# Side-chain swaps in a minibinder against a methyl-accepting transducer domain

A long helical surface poses a particular chemical problem. It offers little in the way of a deep pocket, so a binder must cover a strip of small and medium-sized nonpolar side chains while accommodating the amides and acids scattered along it. The target here, a bacterial methyl-accepting transducer domain-containing protein, presented such a surface to a 94-residue minibinder with two long helices. No binder described here was made or tested; all structures and outcomes were computed.

Target sequence: MGGTVEQIGQIQQVIQTVNELVTHIAAAVEQQAMTTRSMAQNIGQAALGVEGVTASVAEAAVSRSIAAEIAGVNAASQDVNQAVAAVNTQAEELSSLGAALKEMVEQFNLNGQLPER

Starting binder: RLKRKLKKLKEYKKTLKKIKKEYKEWEKEVKKTRKKIIKAKKKLRKIKDDDLDGWREVRRTLQDLLDEVDDQNRDGRKLNKRVQDLIAKIRKLR

Folding the sequences together gives this model.
């Protein structure tokens, strides 16, 4: 009988830690989604800025080597934009997964129960 | 002057290529962690109420996942700052 009470206490402690960890993971995933969106916006701004400089240089009677460098910068900017779009989708899925984990833990908290045997 | 602008354009192209590589690596790690979180969610649903060992194992898995996500968020913020610094440099070039 004493071992059963101690075992219930140990389960309660582990479940409480699991609840805390799920809450922290959900918050961290929300932050990860926000960081991803901010990065996508910033990379878009950088790409637009490079296009503006590229246009300014092109108007100044640009040599063949400058035209090649401009094309390279534009290609690199497009590659980054494509990578950002893919990560934005993953960030949304991670945020949804964090919310789902939080709901699962909240079922344990709302019931306020350990397994009874 | 055009020469100065061309030199800086070459520099910014190199920086964008480096950032793309680091961002792709960051994306790959986030994707791996997402799969681990999905597996942990499935495991959490299967744990019997009186399975102390099962609860302890999930606790350890969730601790590891939290550390992974926190590390990834820190790395993401560093990448974001590098892009913000690049934007500032591009604005000065205009």
């Amino acid at each position: 009988m004493g071992g059963t009470v101690e075992q219930i206490g140990q389960i309660q402690q582990v479940i409480q830690t699991v609840n805390e960890l799920v809450t922290h993971i959900a918050a961290a995933v929300e932050q990860q989604a926000m960081t991803t969106r901010s990065m996508a916006q910033n990379i878009g701004q950088a790409a637009l800025g490079v296009e503006g400089v590229t246009a300014s240089v092109a108007e100044a009677a640009v040599s063949r080597s400058i035209a090649a460098e401009i094309a390279g910068v534009n290609a690199a900017s497009q590659d980054v934009n494509q990578a950002v779009a893919a990560v934005n989708t993953q960030a949304e899925e991670l945020s949804s997964l964090g919310a789902a984990l939080k709901e699962m833990v909240e079922q344990f908290n709302l019931n306020g129960q350990l397994p009874e045997r | 002057r055009l020469k100065r602008k061309l030199k800086k354009l070459k520099e910014y192209k190199k920086t964008l290529k480096k950032i793309k590589k680091e961002y792709k690596e960051w994306e790959k790690e986030v994707k791996k962690t997402r799969k681990k979180i999905i597996k942990a969610k499935k495991k959490l649903r299967k744990i019997k109420d009186d399975d102390l060992d099962g609860w302890r194992e999930v606790r350890r898995t969730l601790q590891d996942l939290l550390d992974e996500v926190d590390d990834q968020n820190r790395d993401g913020r560093k990448l974001n700052k590098r892009v913000q610094d690049l934007i500032a440099k591009i604005r000065k070039l205009r």

In the starting model, the binder's first helix ran from the target's Val57 and Ala60, past Val87, to Met104. Its second helix ran back along the target from Gln10 to Val53, forming hydrogen bonds around the target's Gln32, Ser38 and Asn42. A script chose the swaps. Each trial was made on, and compared with, the baseline, meaning the best design up to that point.

## Trial 1: L9F/R34K/N73Q

With L9F/R34K/N73Q, the binder was predicted to hold the target more loosely. In the baseline, binder Leu9 lay against target Val53, binder Arg34 formed a salt bridge with target Glu93, and binder Asn73 hydrogen-bonded to the target backbone at Ala28 and Gln32. The variant could not be placed reliably, so its contacts were unknown. Lengthening an amide can spoil hydrogen-bond geometry, but no single swap could be blamed, and none was kept.

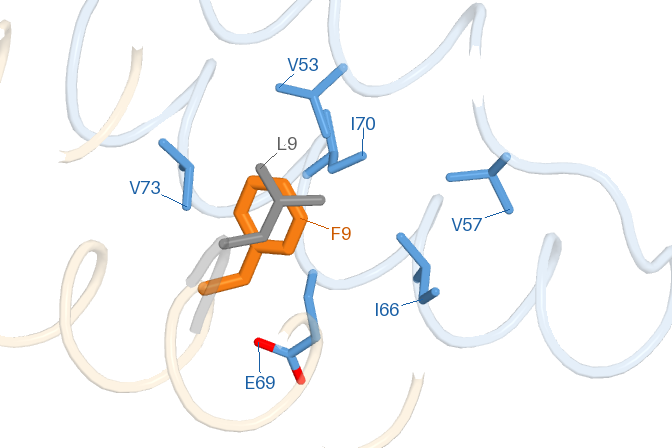
The L9F swap, with the old side chain in gray, the new one in orange, and target residues including Val53, Val57 and Val73 in blue. Throughout, dashed lines are the polar contacts of just the one model drawn; the text goes by what most predictions agree on, which may be fewer bonds.

## Trial 2: Q63W/V69Y/I90W

The computed result for Q63W/V69Y/I90W was weaker binding. On the binder's second helix, Gln63 had met target Leu21, Val69 had met target Ala28 and Val29, and Ile90 had covered target Ala46, Gly49 and Val50. Large aromatic rings may have held these closely fitted helices apart, although there was no trustworthy model to confirm it. The baseline stood.

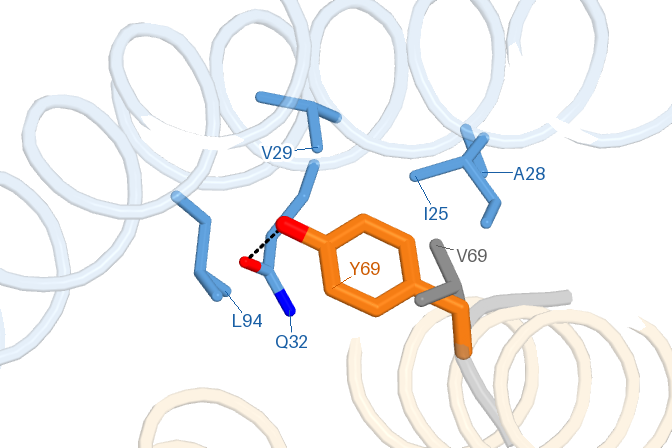
The V69Y swap with target Ile25, Ala28, Val29 and Gln32.

## Trial 3: R94S

Following R94S, the binder was expected to bind about as tightly as the baseline. Its last residue, Arg94, had only grazed target Gly49 and Val53, and serine still grazed Val53. The long, charged side chain apparently contributed little, and the swap was not adopted.

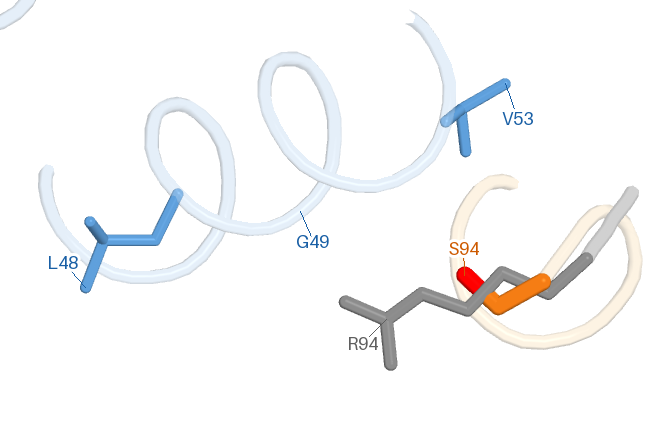
The R94S swap with target Leu48, Gly49 and Val53.

## Trial 4: D50Q/L52N/R59Y

With D50Q/L52N/R59Y, predicted binding was looser. The binder's loop residue Asp50 had hardly reached target Ile11, but its Leu52 had rested on target Gln10 and Ile11, and its Arg59 on target Val14 and Thr17. The new arrangement was too uncertain to interpret. Replacing leucine with a polar amide plausibly cost nonpolar contact, though that swap was not isolated. All three were dropped.

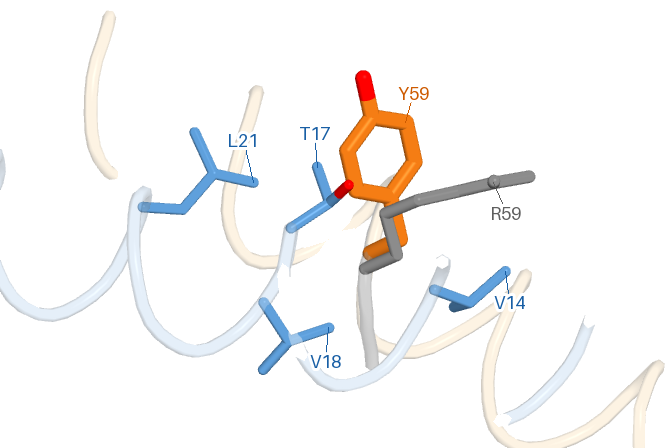
The R59Y swap with target Val14, Thr17, Val18 and Leu21.

## Trial 5: V30A

Computed binding for V30A was essentially unaltered. Val30, on the binder's first helix, had touched target Gln32, whereas alanine only skimmed target Gln90 and Leu94. Binder Ile37 also lost contact with target Leu101. The position seemed to tolerate a smaller side chain without benefiting, and valine stayed.

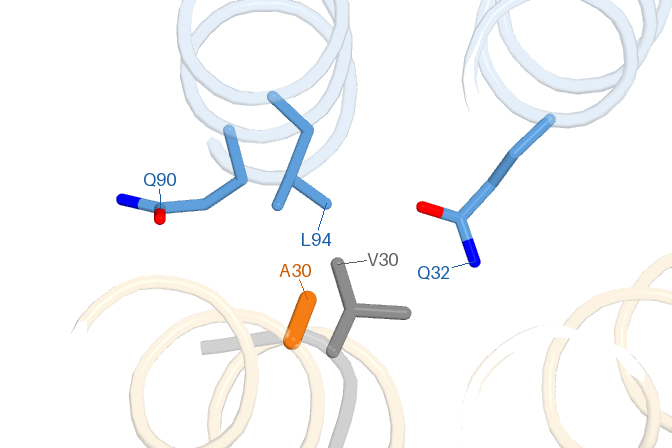
The V30A swap with target Gln32, Gln90 and Leu94.

## Trial 6: Y23L/N73I/N80Y

Following Y23L/N73I/N80Y, the binder was expected to bind less tightly. Its Tyr23 had spanned target Met39, Ala83, Val84 and Val87. Its Asn73 had hydrogen-bonded to the target backbone, and its Asn80 to target Ser38 and Asn42. No dependable structure emerged, but losing a broad ring and two small amides together could have removed both surface coverage and polar pairing. The swaps were discarded.

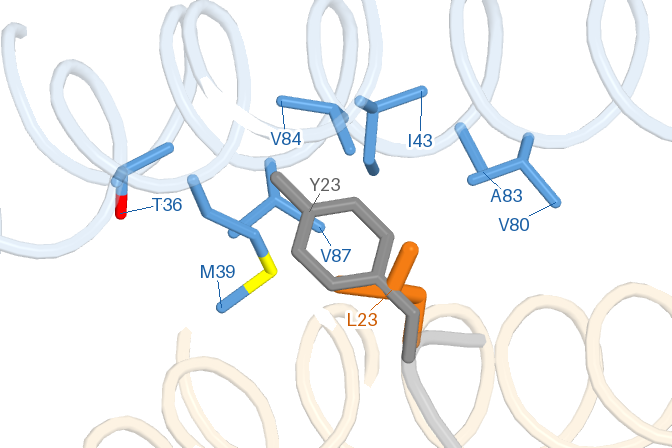
The Y23L swap with target Met39, Ile43, Ala83, Val84 and Val87.

## Trial 7: W26T

With W26T, the binder was predicted to bind much like the baseline. Trp26, on its first helix, had reached target Gln32 and Val87, while threonine reached only Val87. Elsewhere, binder Leu16, Val30 and Leu44 gained contacts as binder Ile37 lost its own. These shifts may have offset one another, or the large ring may have mattered little. Tryptophan was retained.

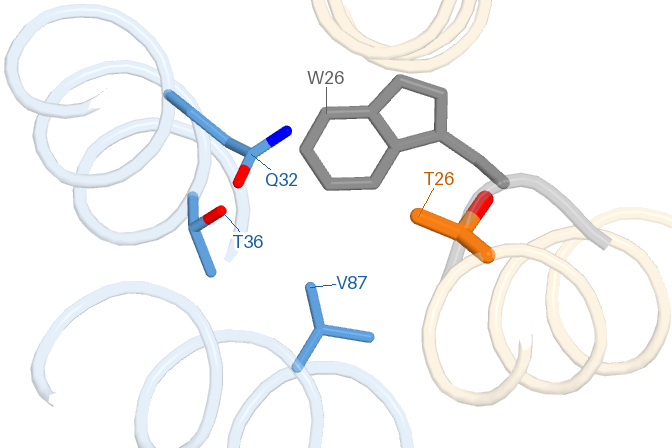
The W26T swap with target Gln32, Thr36 and Val87.

## Trial 8: L2F/K24M/Q63V

The computed result for L2F/K24M/Q63V was tighter binding, and this design became the baseline. Binder Phe2 kept leucine's contact with target Ala60 but not Val57, binder Met24 touched target Ala83 more lightly than lysine had, and binder Val63 took over glutamine's contact with target Leu21. Binder Tyr23 also gained target Ile43, while binder Lys5 lost its hydrogen bond to target Ser56.

Valine is a natural partner for leucine because it has no polar group that must shed water on contact. That may have helped, but the credit belonged to the three swaps together.

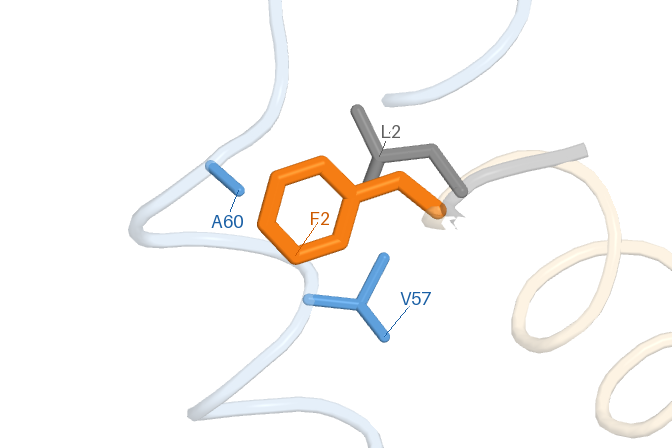
The L2F swap with target Val57 and Ala60.

## Trial 9: L6I

Following L6I, the binder was expected to bind less tightly, so leucine stayed. Both side chains, near the start of the binder's first helix, lay against target Ile66, and the contacts did not explain the loss. Isoleucine branches closer to the backbone and generally suits a helix less well, which offered one possible reason.

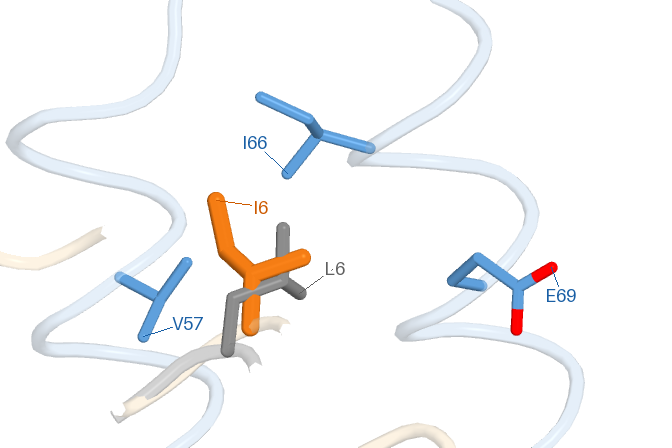
The L6I swap with target Val57, Ile66 and Glu69.

## Trial 10: R34H

With R34H, the binder was predicted to hold the target more tightly, and the swap entered the baseline. Arg34, on the binder's first helix, had formed a salt bridge with target Glu93 and touched target Leu97. Histidine gave up both and settled against target Leu94, while distant binder Phe2 gained target Val62.

An exposed salt bridge often yields little, because water already solvates both charges and a flexible side chain must be immobilized to form it. A compact, mostly neutral ring may have suited this leucine-lined patch better.

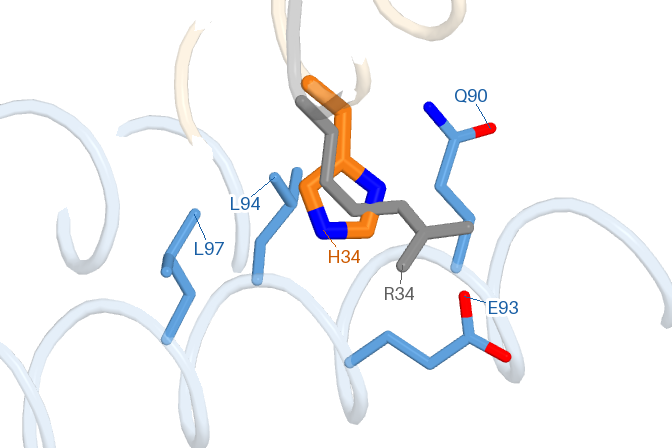
The R34H swap with target Gln90, Glu93, Leu94 and Leu97.

## Trial 11: F2L

Computed binding for F2L was about unaltered, and the baseline kept phenylalanine. Binder Phe2 had contacted target Ala60 and Val62, whereas leucine returned to target Val57 and Ala60. This reversal suggested that the ring had not driven the gain in trial 8. Binder His34 also lost its contact with target Leu94 at no evident cost, so that contact alone probably did not explain trial 10.

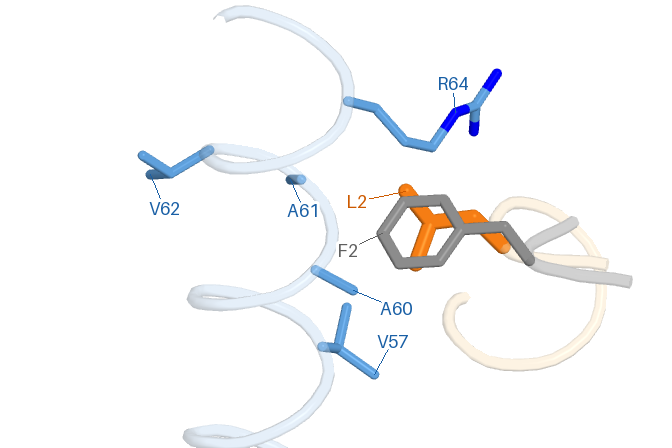
The F2L swap with target Val57, Ala60 and Val62.

## Trial 12: L6I/V30E/N73L

Following L6I/V30E/N73L, the binder was expected to bind far less tightly, and the swaps were rejected. Binder Ile6 kept leucine's contacts with target Val57 and Ile66 and added Glu69. Binder Glu30 traded valine's contact with target Gln32 for glancing approaches to Gln32, Thr36, Gln90 and Leu94. Binder Leu73 lay against target Gln31 and Gln32 but could not make asparagine's hydrogen bond to the backbone of target Ala28.

L6I had already been unfavorable alone. An unpaired charge and a lost hydrogen bond probably added to the damage, in unknown shares.

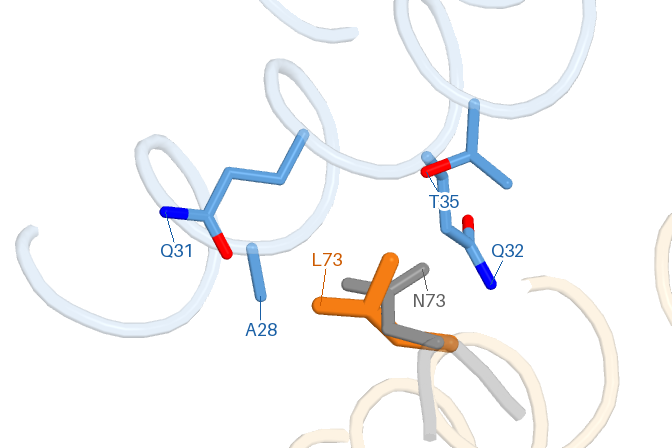
The N73L swap with target Ala28, Gln31, Gln32 and Thr35.

## Trial 13: L62M

With L62M, predicted binding was looser. Leu62, on the binder's second helix, had fitted among target Val18, Leu21 and Ile25, and methionine exchanged Val18 for Val22. Since both side chains are nonpolar, the difference probably lay in shape or in the cost of ordering methionine's flexible chain. Leucine remained.

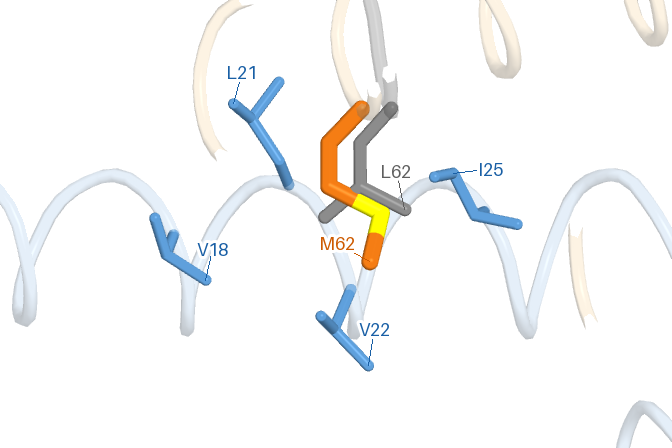
The L62M swap with target Val18, Leu21, Val22 and Ile25.

## Trial 14: H34E

The computed result for H34E was weaker binding. Where the binder's histidine had met target Leu94, glutamate touched target Leu97 and brought its negative charge close to target Glu93. Repulsion was a likely cause, although binder Tyr23 also lost contact with target Ala83 and Val87. Histidine, now preferred over both a positive and a negative residue, was kept.

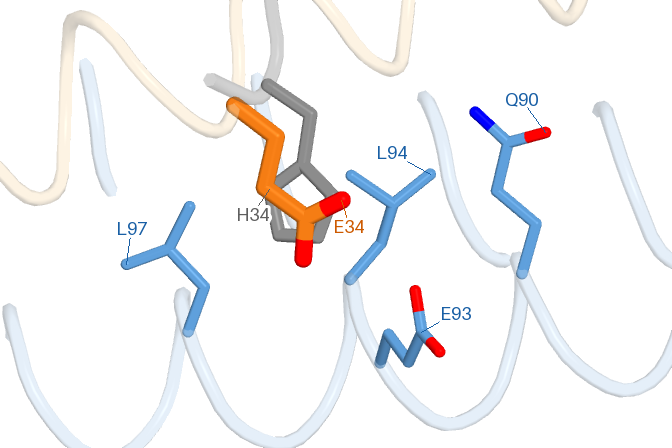
The H34E swap with target Glu93, Leu94 and Leu97.

## Trial 15: F2L/L6I/H34R/V63E

Following F2L/L6I/H34R/V63E, the binder was expected to bind less tightly. Binder Leu2 exchanged target Val62 for Val57, and binder Ile6 kept leucine's partners. Binder Arg34 left target Leu94 and restored the salt bridge to Glu93, while binder Glu63 put a charged side chain in valine's place against target Leu21. The hydrogen bond from binder Asn80 to target Asn42 disappeared.

The loss agreed with the single swaps at binder positions 6 and 34, so it revealed little about V63E itself. The baseline was unchanged.

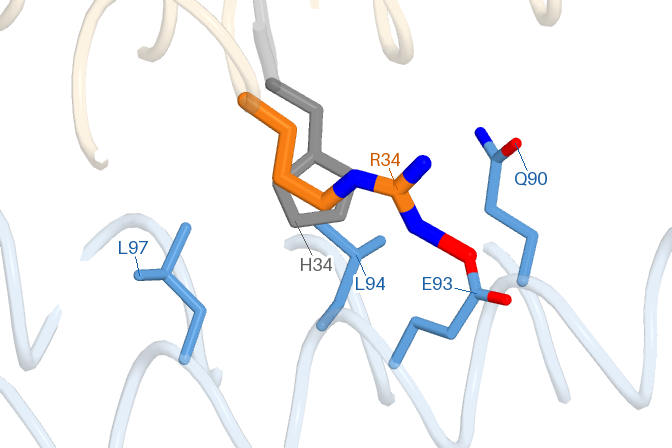
The H34R swap with target Gln90, Glu93, Leu94 and Leu97.

## Trial 16: V30W

With V30W, the binder was predicted to hold the target more loosely. Tryptophan kept valine's contact with target Gln32 and added Gln90 and Leu94. Toward the two ends of the interface, however, binder Phe2 lost target Val62 and binder Arg45 lost target Met104. Since alanine had been tolerated here, excess bulk may have disturbed the seating of the helix. Valine stayed.

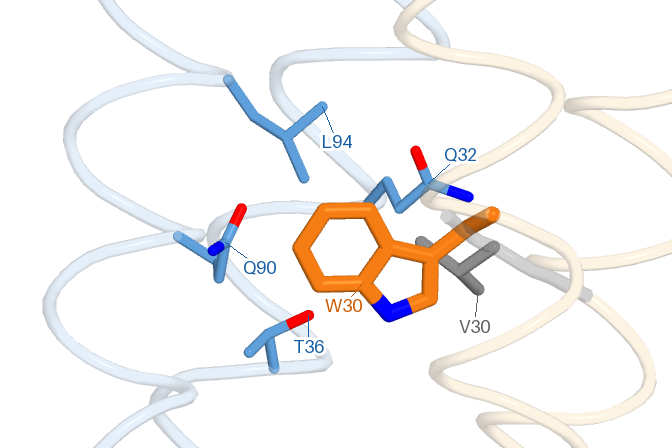
The V30W swap with target Gln32, Thr36, Gln90 and Leu94.

## Trial 17: L44F

Computed binding for L44F was weaker. Leu44, near the end of the binder's first helix, had touched target Met104, whereas phenylalanine met target Val18 instead. Binder Phe2, Lys20 and His34 all lost contacts, suggesting that accommodating the ring shifted the wider interface. The swap was not kept.

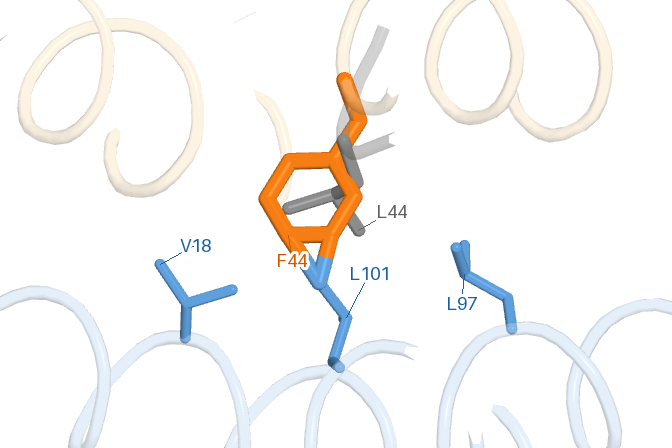
The L44F swap, with the old binder overlaid on the new pose, beside target Val18, Leu97 and Leu101.

## Trial 18: F2L/K31R/V83I/R94Q

Following F2L/K31R/V83I/R94Q, the binder was expected to bind more tightly, and all four swaps were carried forward. Binder Leu2 again exchanged target Val62 for Val57, and binder Arg31 touched target Gln90 more lightly than lysine had. Binder Ile83 kept valine's contacts with target Asn42 and Ile43 and added Met39. Binder Gln94 rested against target Val53, which arginine had only brushed.

Isoleucine's extra carbon may have filled spare room, and the closer terminal contact may have helped. Only F2L had been tried alone, with little effect, so the gain could not be assigned to one swap.

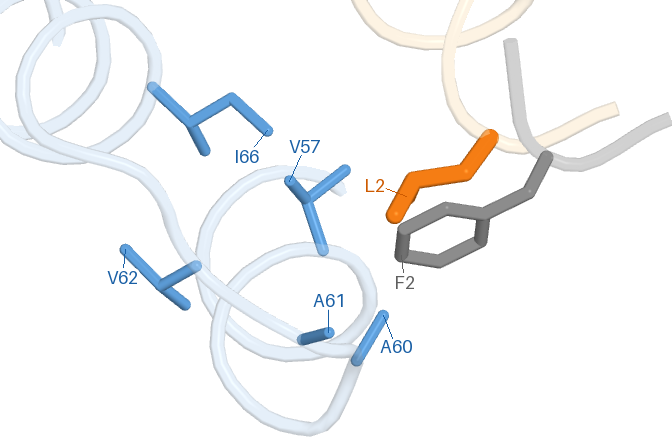
The F2L swap with target Val57, Ala60, Val62 and Ile66.

## The final design

The design from trial 18 was the best overall and was predicted to bind far more tightly than the starting binder. It carried K24M/K31R/R34H/Q63V/V83I/R94Q, with position 2 back at leucine.

Final binder: RLKRKLKKLKEYKKTLKKIKKEYMEWEKEVRKTHKKIIKAKKKLRKIKDDDLDGWREVRRTLVDLLDEVDDQNRDGRKLNKRIQDLIAKIRKLQ

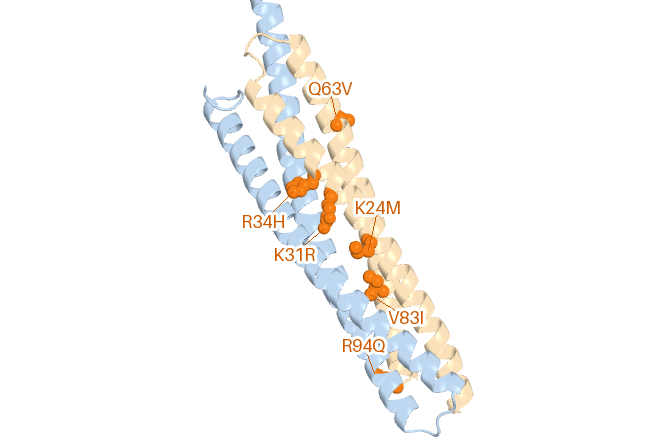
The whole final complex, with the target in pale blue, the binder in pale orange and the side chains that differ from the start as orange spheres.

## What this target wants from a binder

The predictions favored a long, closely fitted nonpolar face. On the binder's second helix, Leu52, Trp55, Leu62, Val63, Leu66 and Val69 covered the target from Gln10 to Ala28, and the binder's Leu79, Ile83, Ile87, Ile90 and Leu93 continued from target Met39 to Val53. The binder's first helix contributed Leu9, Leu16 and the broad ring of Tyr23, among others. Between the nonpolar stretches, the small amides of binder Asn73 and Asn80 supplied hydrogen bonds. Every design that replaced either fared worse, though always alongside other swaps.

Single swaps gave the clearest guidance. The predictions favored histidine over arginine or glutamate at binder position 34, although histidine made no prominent contact in the final model. They also favored leucine at binder positions 6, 44 and 62, and a small side chain, valine or alanine, at 30. Binder Val63 and Ile83 were supported only as parts of combinations, while positions 2, 26 and 94 tolerated change.

The predictions argued against aromatic bulk at binder positions 30 and 44, an acid beside target Glu93, and treating leucine, isoleucine and methionine as interchangeable. On this surface, fit appeared to matter more than side-chain size or an added salt bridge.